# Editing an antibody Fv against a Chrysopinae odorant-binding protein

A histidine stands in a loop of the target, the general odorant-binding protein of Chrysopinae, offering both a ring to lie against and nitrogens for hydrogen bonds. A leucine and an arginine follow in the same loop, with helices on either side. The binder is an antibody Fv. All structures and binding outcomes here are computed predictions, and none comes from an assay.

Target: MMKYSIINLLICIIFIFNNAENSTANVAMLMEWGQGLMAMTQKFTNAKNECFNMGKIAPAELQSIDFTQIFSRNQKCYLACIYKLAGVMHLGRFNPDGFIQMIPEETLRLDKTGILQRFKSFSARCNAAINQQFSAGNASDECDIAGLIAKCFKQQGNSPLSQHG

Starting design: VH: QVQLQQSGAELARPGASVKLSCKASGYIYTSGEMQWLKQRPGQGLEWIGAIFLYDQVGKFTQKFKDKATLTADKSSTTAYMQLSSLASEDSAVYYCARINVKYDAFYYWGQGTTLTVSS VL: QAVVTQESALTTSPGETVTLTCRSSTGEVAYYSYLNWVQEKPDHLFTGLIGGFTRKAPGVPARFSGSLIGDKAALIITGAQTEDEAIYFCALEEGDHYVFGGGTKLTVL

The predicted pose of the binder on its target:
């Protein structure tokens, strides 16, 4: 039940960590990024449970969520609830502050790992993809946008090294 | 420790334009957004729009899409709102605000800028 | 487009429990995950009290709580005090914008 939203975020962040520069030289900073990931996982778990308890999705539709398939309308709206409560979606956009706020300000200011810059780049690409789909008439509301955010997370986890070139 | 300092009162004639500012201090995040609100005398709050600092994309209510332009300067942590084609109904106090994402609350507020549009 | 409705005015006494409500014209307030409560005191002193319908901002007194009651959001003040006399706004995030209610003027006699 917890897997699908958390797995997508974990895949994205693990991919960002695996591309971190100077990982051995910055152990203390990597640990603070890791603590932020654990805090974010808890926010997603809480948001998922909260949205389910609000009746945002029926149990059968929840069990049928499959990130390799097209989401139903109700599945998209459930993801929207989760992403909004977790702070990663705000005003119809992917909001990087939902994660970055879990990281101490000093760590963000002094970041030598490259994680912050890669996360900003991911955020810009995801919001560009959302804007493209909105302009094309393929997305019209927050539920559609949440489906696109989930797709961003999945595509980031599947991306080869060539996306850096 | 986040503080929002807004520019001083403005007096303008109908048809003119004015540019209001909101400077954030004590803030080191570059990915947040700045919200803008309007309050006419004796009226409630009306949301105008927001600007996302990291890519400077603006979101507006339909009412304000052709009235307001939002910009930001990340290096000075200052957001701007320009109001065009001023009319008497634009006389109001304008606020900038930010949400504290941890609590999802409108936690940080500017002191307001009074705009008076008179002939 | 949603219209957000609040009581225009409520009167209470010190020590009493008072409940302010916030309703959306589209029905379910719980659908809007970013529901906020904002207090306005004299001289345009704004304070964000509640976000995410139940999450109290730092420094908000324990007597304030947010909840969901049916299809409405509620701000509950348990044991109201004279300094709670203010205007209270709710705000709902609707997609890519916020909609504010008209505000409730709370008088504490």
């Amino acid at each position: 039940m917890m897997k699908y939203s958390i797995i997508n975020l974990l895949i994205c962040i693990i991919f960002i960590f695996n591309n971190a520069e100077n990982s051995t030289a910055n152990v203390a900073m990597l640990m603070e990024w890791g603590q932020g990931l654990m805090a974010m996982t808890q926010k997603f778990t809480n948001a998922k449970n909260e949205c389910f308890n609000m009746g945002k999705i029926a149990p059968a539709e929840l069990q049928s969520i499959d990130f390799t398939q097209i989401f139903s309308r109700n599945q998209k709206c459930y993801l929207a609830c989760i992403y909004k409560l977790a702070g990663v979606m705000h005003l119809g956009r992917f909001n990087p502050d939902g994660f970055i706020q879990m990281i101490p300000e000093e760590t963000l200011r002094l970041d030598k790992t490259g994680i912050l810059q890669r996360f900003k780049s991911f955020s810009a690409r995801c919001n560009a993809a959302i804007n493209q789909q909105f302009s094309a008439g393929n997305a019209s509301d927050e539920c559609d946008i949440a489906g696109l955010i989930a797709k961003c997370f999945k595509q980031q986890g599947n991306s080869p090294l060539s996306q850096h070139g | 420790q986040v503080q929002l300092q807004q520019s001083g009162a403005e007096l303008a004639r109908p048809g003119a334009s004015v540019k209001l500012s909101c400077k954030a201090s004590g803030y080191i995040y570059t990915s947040g957004e700045m919200q803008w609100l309007k309050q006419r005398p004796g009226q409630g709050l009306e949301w105008i729009g927001a600007i996302f600092l990291y890519d400077q994309v603006g979101k507006f209510t339909q009412k304000f899409k052709d009235k307001a332009t939002l910009t930001a300067d990340k290096s000075s942590t200052t957001a701007y709102m320009q109001l065009s084609s001023l009319a008497s109904e634009d006389s109001a106090v304008y606020y900038c605000a930010r949400i504290n994402v941890k609590y999802d609350a409108f936690y940080y507020w500017g002191q307001g800028t009074t705009l008076t549009v008179s002939s | 487009q949603a219209v957000v409705t609040q009581e225009s005015a409520l009167t209470t006494s010190p020590g009493e429990t008072v409940t302010l409500t916030c309703r959306s014209s589209t029905g379910e307030v719980a659908y809007y995950s970013y529901l906020n409560w904002v207090q306005e005191k004299p001289d345009h002193l704004f304070t964000g009290l509640i976000g995410g319908f139940t999450r109290k901002a730092p420094g908000v007194p324990a007597r304030f709580s947010g909840s969901l009651i049916g299809d409405k959001a509620a701000l509950i003040i348990t044991g109201a005090q004279t300094e709670d006399e203010a205007i209270y706004f709710c705000a709902l995030e609707e997609g890519d914008h916020y909609v504010f209610g008209g505000g409730t003027k709370l008088t504490v006699l």

Numbering is sequential along each chain. Binder residues carry VH or VL, and all others are the target's. Each trial edits the parent, the best design so far, which changes only when a variant is predicted to bind better.

## Trial 1

The edits are VH F52->D and VH V57->W, both in CDR-H2. The phenylalanine rests against L91 and R93, and the valine against R93. With both introduced, predicted affinity falls sharply.

The variant cannot be placed reliably on the target. Burying a charge beside L91 may be costly, or tryptophan may crowd R93, but the pair does not separate these explanations.

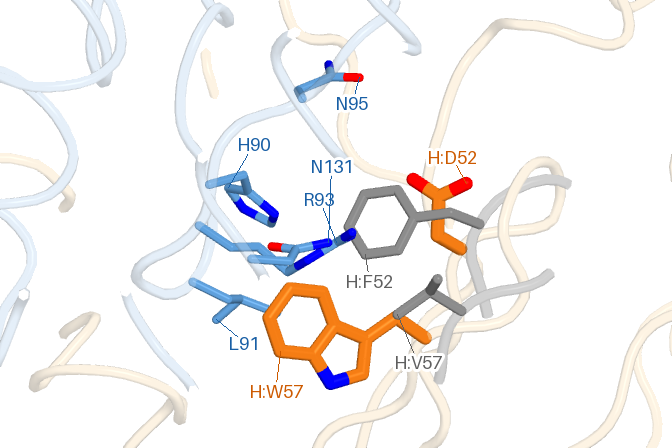
VH F52->D and VH V57->W near H90, L91 and R93, with old side chains gray, new ones orange and target residues blue. Here and below, any dashes link polar atoms that lie close in one sampled model; only those that persist from model to model count as bonds in the text.

## Trial 2

VL Y34->E and VL Y98->M replace tyrosines that touch H90. The first, in CDR-L1, also meets K84 and hydrogen-bonds to its backbone; the second, in CDR-L3, hydrogen-bonds to H90 and touches L91. The predicted verdict is essentially unchanged binding.

The glutamate only grazes K84 and L85, while methionine keeps the L91 contact. The binder shifts, and a new salt bridge from VH K102 to E105 may offset the lost hydrogen bonds.

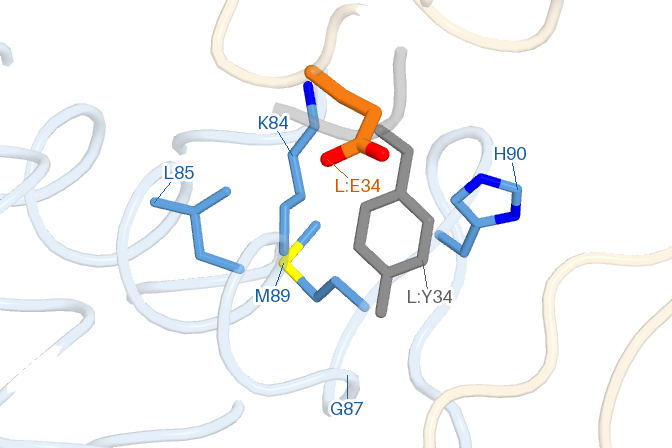
VL Y34->E near K84, L85 and H90.

## Trial 3

VL Y34->N replaces the tyrosine at K84 and H90, and VL T54->G removes a CDR-L2 side chain that brushes E50. Under these edits, modelled binding is about the same.

Neither new residue holds a lasting contact, though VL F53 gains one with L85. The tyrosine appears dispensable in this parent.

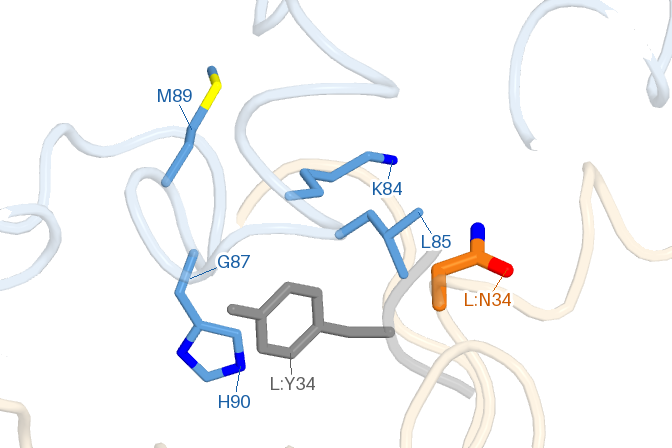
VL Y34->N beside K84, L85 and H90.

## Trial 4

VL S33->D changes a CDR-L1 serine lying against K84 and L85, while VL Y98->M replaces the tyrosine at H90 and L91. Introduced into the parent, they produce no net change in predicted binding.

In a shifted pose, the aspartate forms salt bridges with K56 and K84. It also approaches the negative E142, and methionine gives up the H90 hydrogen bond, so gains and costs may cancel.

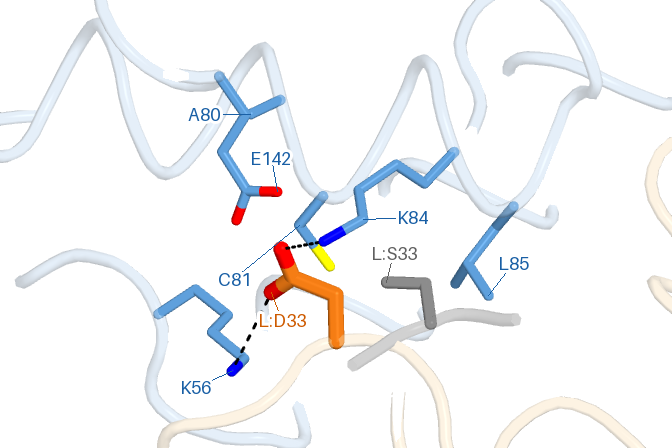
VL S33->D among K56, C81, K84 and E142.

## Trial 5

VH D55->Y and VH K59->V alter CDR-H2, where the aspartate forms a salt bridge with R93 and the lysine lies along it. Predicted binding deteriorates against the parent.

The tyrosine meets S123 and A124 instead, and the valine scarcely reaches R93. VH V57 also loses R93, and VH V101 loses Q101. Loosening the hold on the arginine is the likely cost.

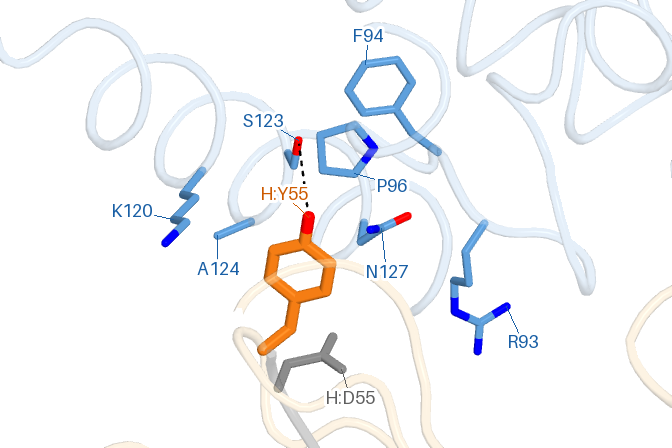
VH D55->Y near R93, S123 and A124.

## Trial 6

VH G32->H in CDR-H1 and VH A50->V in CDR-H2 enlarge residues that skim D97 and L91, respectively. With these edits, the binder is expected to bind much as before.

Valine now sits against L91, but histidine adds little at D97. VH S31 loses its hydrogen bond to D97 and VH V57 its contact with R93, possibly cancelling the added hydrophobic contact.

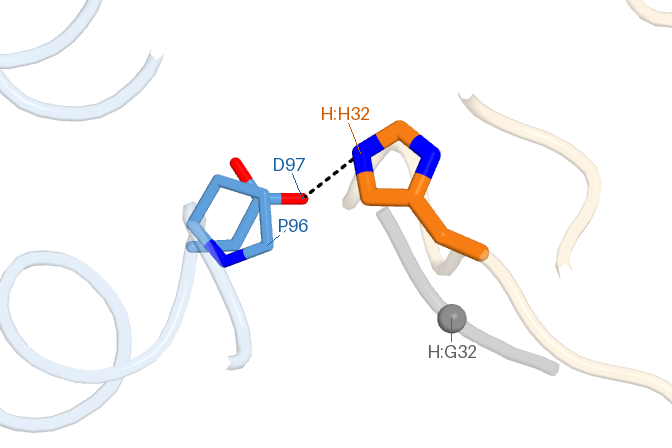
VH G32->H beside P96 and D97.

## Trial 7

VL Y34->R replaces the tyrosine at K84 and H90. VL E93->R replaces a CDR-L3 glutamate that touches L91 and hydrogen-bonds to its backbone. With both introduced, computed affinity drops steeply.

No dependable pose emerges. Since other replacements of the tyrosine were tolerated, plausible causes are the lost glutamate or the added bulk and positive charge near K84.

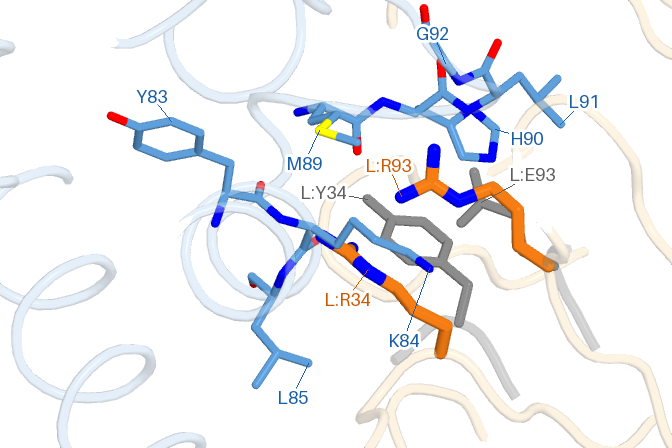
VL Y34->R and VL E93->R around K84, H90 and L91.

## Trial 8

VH Y27->K changes a CDR-H1 residue with no stable target contact, and VH F52->A removes the ring at L91 and R93. The predicted verdict is greatly reduced binding.

The placement of the variant is uncertain. Alanine would leave a gap against the target loop, making it the likelier cause, although the lysine is not tested alone.

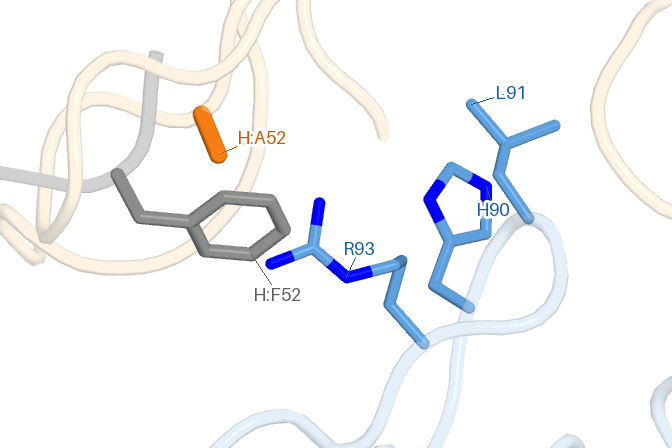
VH F52->A beside H90, L91 and R93.

## Trial 9

VH F52->I replaces the ring at L91 and R93 with a branched side chain, while VL Y34->W enlarges the ring at K84 and H90. Under these edits, modelled binding is far worse.

The prediction does not settle on a trustworthy complex. Isoleucine may cover the loop less well, or tryptophan may be too large for its space.

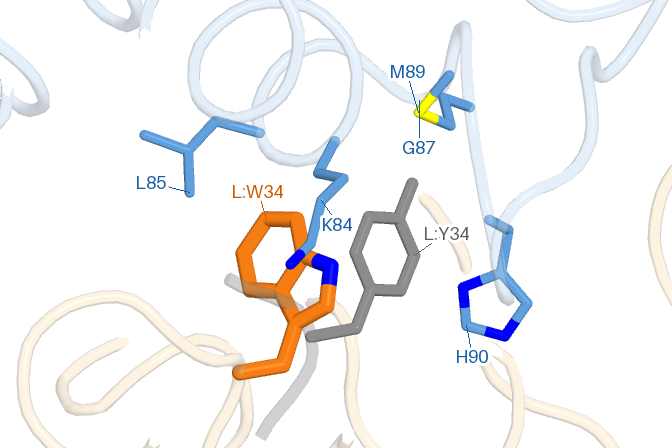
VL Y34->W near K84, L85 and H90.

## Trial 10

VH V57->F enlarges the residue against R93, and VL Y32->D replaces a CDR-L1 tyrosine that only brushes K84. Together they produce a gain in predicted binding, and the variant becomes the parent.

Phenylalanine retains R93, offering a broader surface to the arginine. The aspartate forms a salt bridge with K56, touches C81 and makes a backbone hydrogen bond with K84, despite nearby E142. Elsewhere, VH R98 pairs with D97 and VH K59 hydrogen-bonds to the L91 backbone. Either edit may account for the gain.

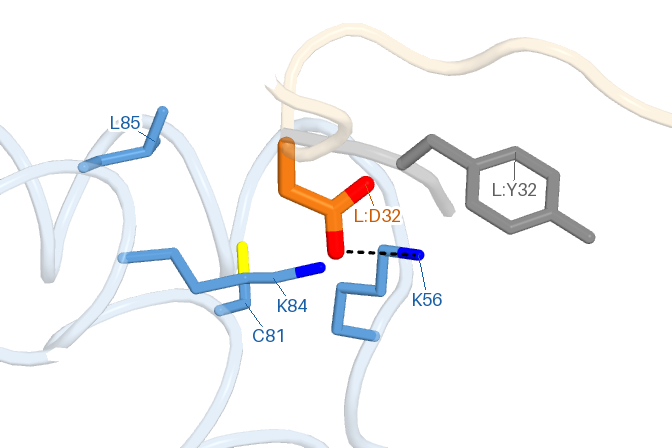
VL Y32->D near K56, C81 and K84.

## Trial 11

VH F57->W enlarges the ring at R93, while VH R98->G removes the CDR-H3 arginine paired with D97. Relative to the new parent, predicted binding deteriorates.

Tryptophan keeps R93 and reaches N131 and F134, so it can be accommodated. Glycine loses the salt bridge and may loosen its loop, and the bond from VH K59 to the L91 backbone disappears. These losses may outweigh the extra surface.

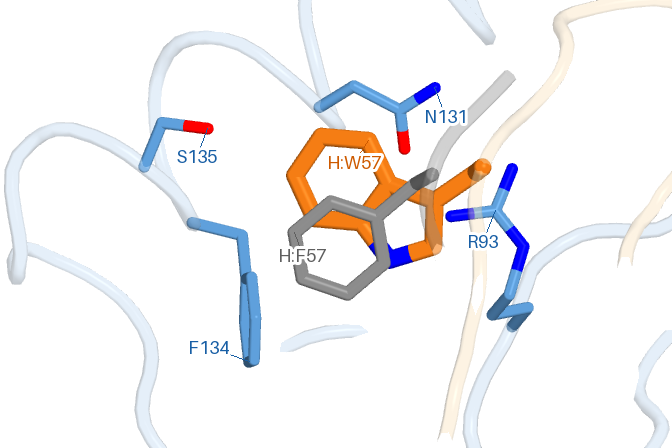
VH F57->W beside R93, N131 and F134.

## Trial 12

VH F52->M and VH F57->H replace the phenylalanines against R93, the first of which also touches L91. Once they are made, the binder is expected to bind far more loosely.

No credible pose is found. A flexible methionine and a smaller, polar ring probably support R93 poorly together.

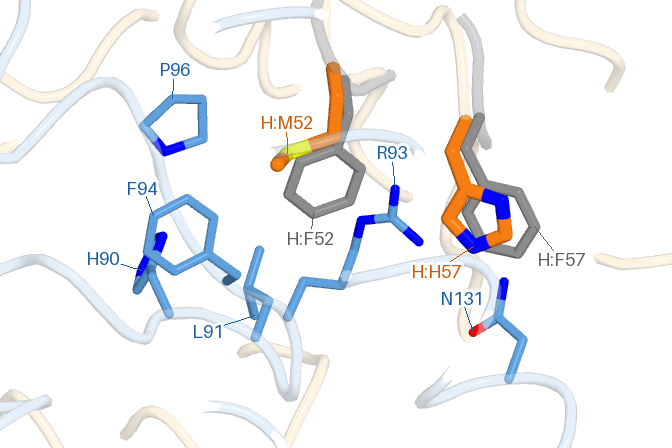
VH F52->M and VH F57->H around L91, R93 and P96.

## Trial 13

VH G32->N replaces a glycine whose backbone now hydrogen-bonds to D97. VL D96->T changes a CDR-L3 residue that skims L91 and G92. With these edits introduced, predicted affinity falls.

Asparagine lies against P96 without the D97 bond, and threonine stays marginal. VH R98 and VH V101 also lose D97. Rearrangement here may contribute, although histidine at VH position 32 was tolerated in the earlier parent.

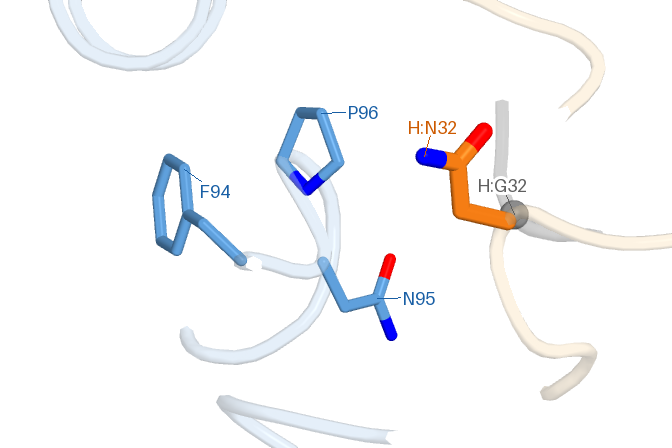
VH G32->N near F94, N95 and P96.

## Trial 14

VH E33->D shortens a CDR-H1 acid that hydrogen-bonds to H90 but lies near the like charge of D97. VL Y31->K replaces a CDR-L1 tyrosine against M54. The predicted verdict is improved binding, and both edits are carried forward.

Aspartate keeps the H90 bond, fits against that residue and no longer crowds D97. The lysine makes a backbone hydrogen bond with K56. As the pose shifts, VH D104 gains a salt bridge with K84, while VH R98 loses its own with D97, which is therefore not essential. Reduced repulsion and the new pairing plausibly help, but neither edit is isolated.

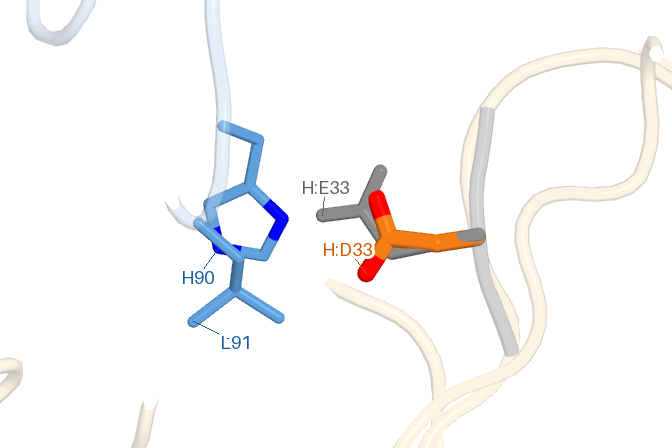
VH E33->D beside H90 and L91.

## Trial 15

VH F52->I replaces the ring now touching H90, L91 and R93. VL G95->K adds a side chain where the CDR-L3 backbone hydrogen-bonds to that of G92. Under these edits, modelled binding is largely unaffected.

The backbone bond survives. Isoleucine retains only R93, but VH K59 moves against L91, perhaps compensating. The phenylalanine is thus replaceable in this setting, and the loss in trial 9 may reflect the tryptophan or the earlier parent.

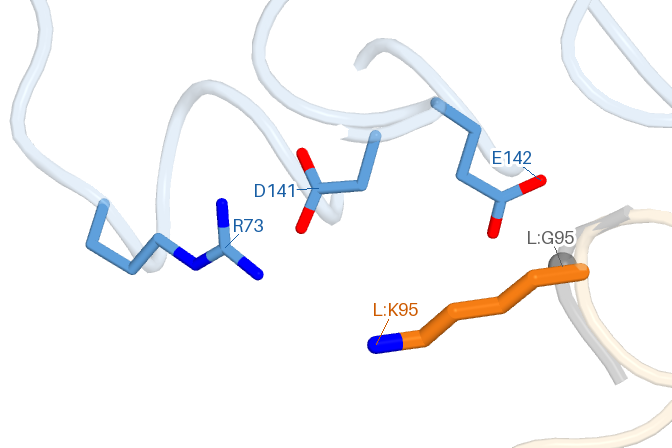
VL G95->K with R73, D141 and E142.

## Trial 16

VH Y54->F removes the hydroxyl from a CDR-H2 ring against P96, while VL F53->S removes a CDR-L2 ring against M54. Introduced into the parent, they produce a loss in predicted binding.

Phenylalanine preserves the P96 contact, but serine makes no lasting one. VH D104 and VL E93 both lose K84, and the latter also loses its L91 backbone bond. The missing VL ring is the likelier cause, since it may steady this side of the interface.

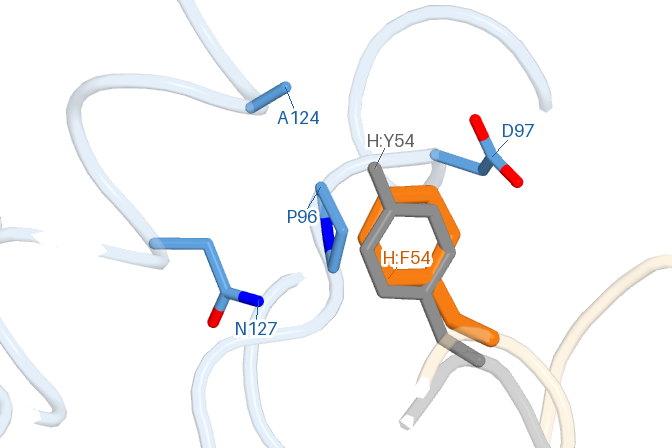
VH Y54->F near P96, D97 and N127.

## Trial 17

VH I99->V and VH K102->D alter CDR-H3 residues that only graze H90 and K43, respectively. Predicted binding improves over the parent, and both edits are kept.

Valine settles against H90, and aspartate replaces a like charge near K43 with a salt bridge. VL F53 also gains K56, C81 and L85. The charge reversal is a natural explanation, though the valine may share the credit.

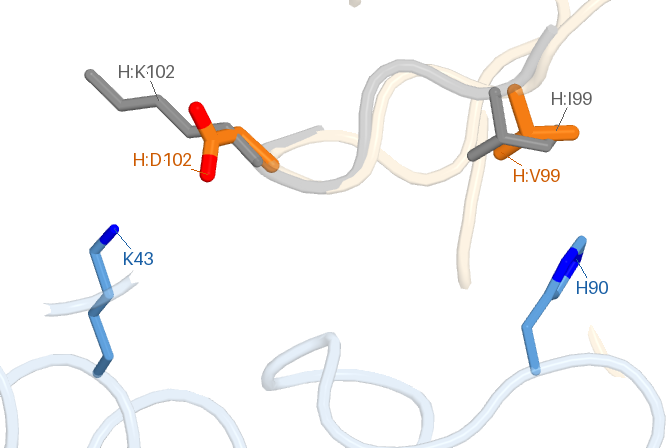
VH I99->V and VH K102->D with K43 and H90.

## What the target wants

The best design comes from trial 17 and is predicted to bind far better than the start, with a confidently modelled interface. It carries VH E33->D, VH V57->F, VH I99->V, VH K102->D, VL Y31->K and VL Y32->D.

Final design: VH: QVQLQQSGAELARPGASVKLSCKASGYIYTSGDMQWLKQRPGQGLEWIGAIFLYDQFGKFTQKFKDKATLTADKSSTTAYMQLSSLASEDSAVYYCARVNVDYDAFYYWGQGTTLTVSS VL: QAVVTQESALTTSPGETVTLTCRSSTGEVAKDSYLNWVQEKPDHLFTGLIGGFTRKAPGVPARFSGSLIGDKAALIITGAQTEDEAIYFCALEEGDHYVFGGGTKLTVL

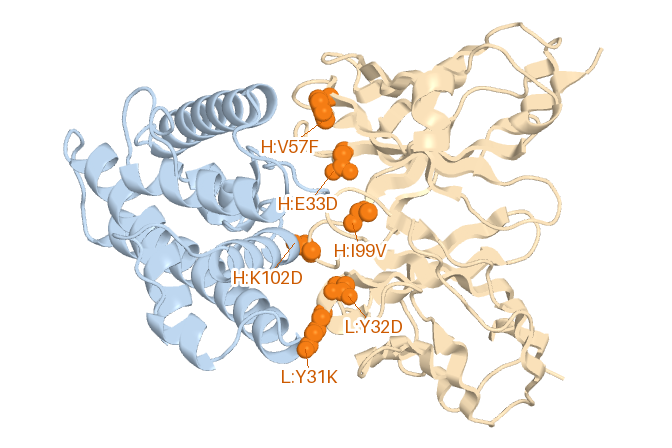
The final complex, with the target pale blue, the binder pale orange and side chains that differ from the start as orange spheres.

The predictions favor enclosing the loop from H90 to R93. H90 takes hydrogen bonds from the short acid VH D33 and from VL Y98, with the small hydrophobic VH V99 alongside. L91 and R93 suit nonpolar surface: VH F52 covers both, while VH F57 and VH K59 flank the arginine and VH D55 pairs with its charge.

Around this loop, the predictions favor acids facing lysines, with VH D102 at K43 and VH D104 and VL E93 at K84. VL D32 pairs with K56 when introduced, though that bridge is not evident in the final model. An aromatic VL F53 covers M54, C81 and L85, and VL R55 pairs with E50.

Changes to avoid, on these predictions, include stripping away the partners of R93, shrinking VL F53 and putting arginines at both VL positions 34 and 93. Replacing VH F52 is risky, with isoleucine tolerated in only one setting, and acids near D97 or E142 may pay for repulsion. Because every trial pairs edits, these preferences for single positions remain inferences.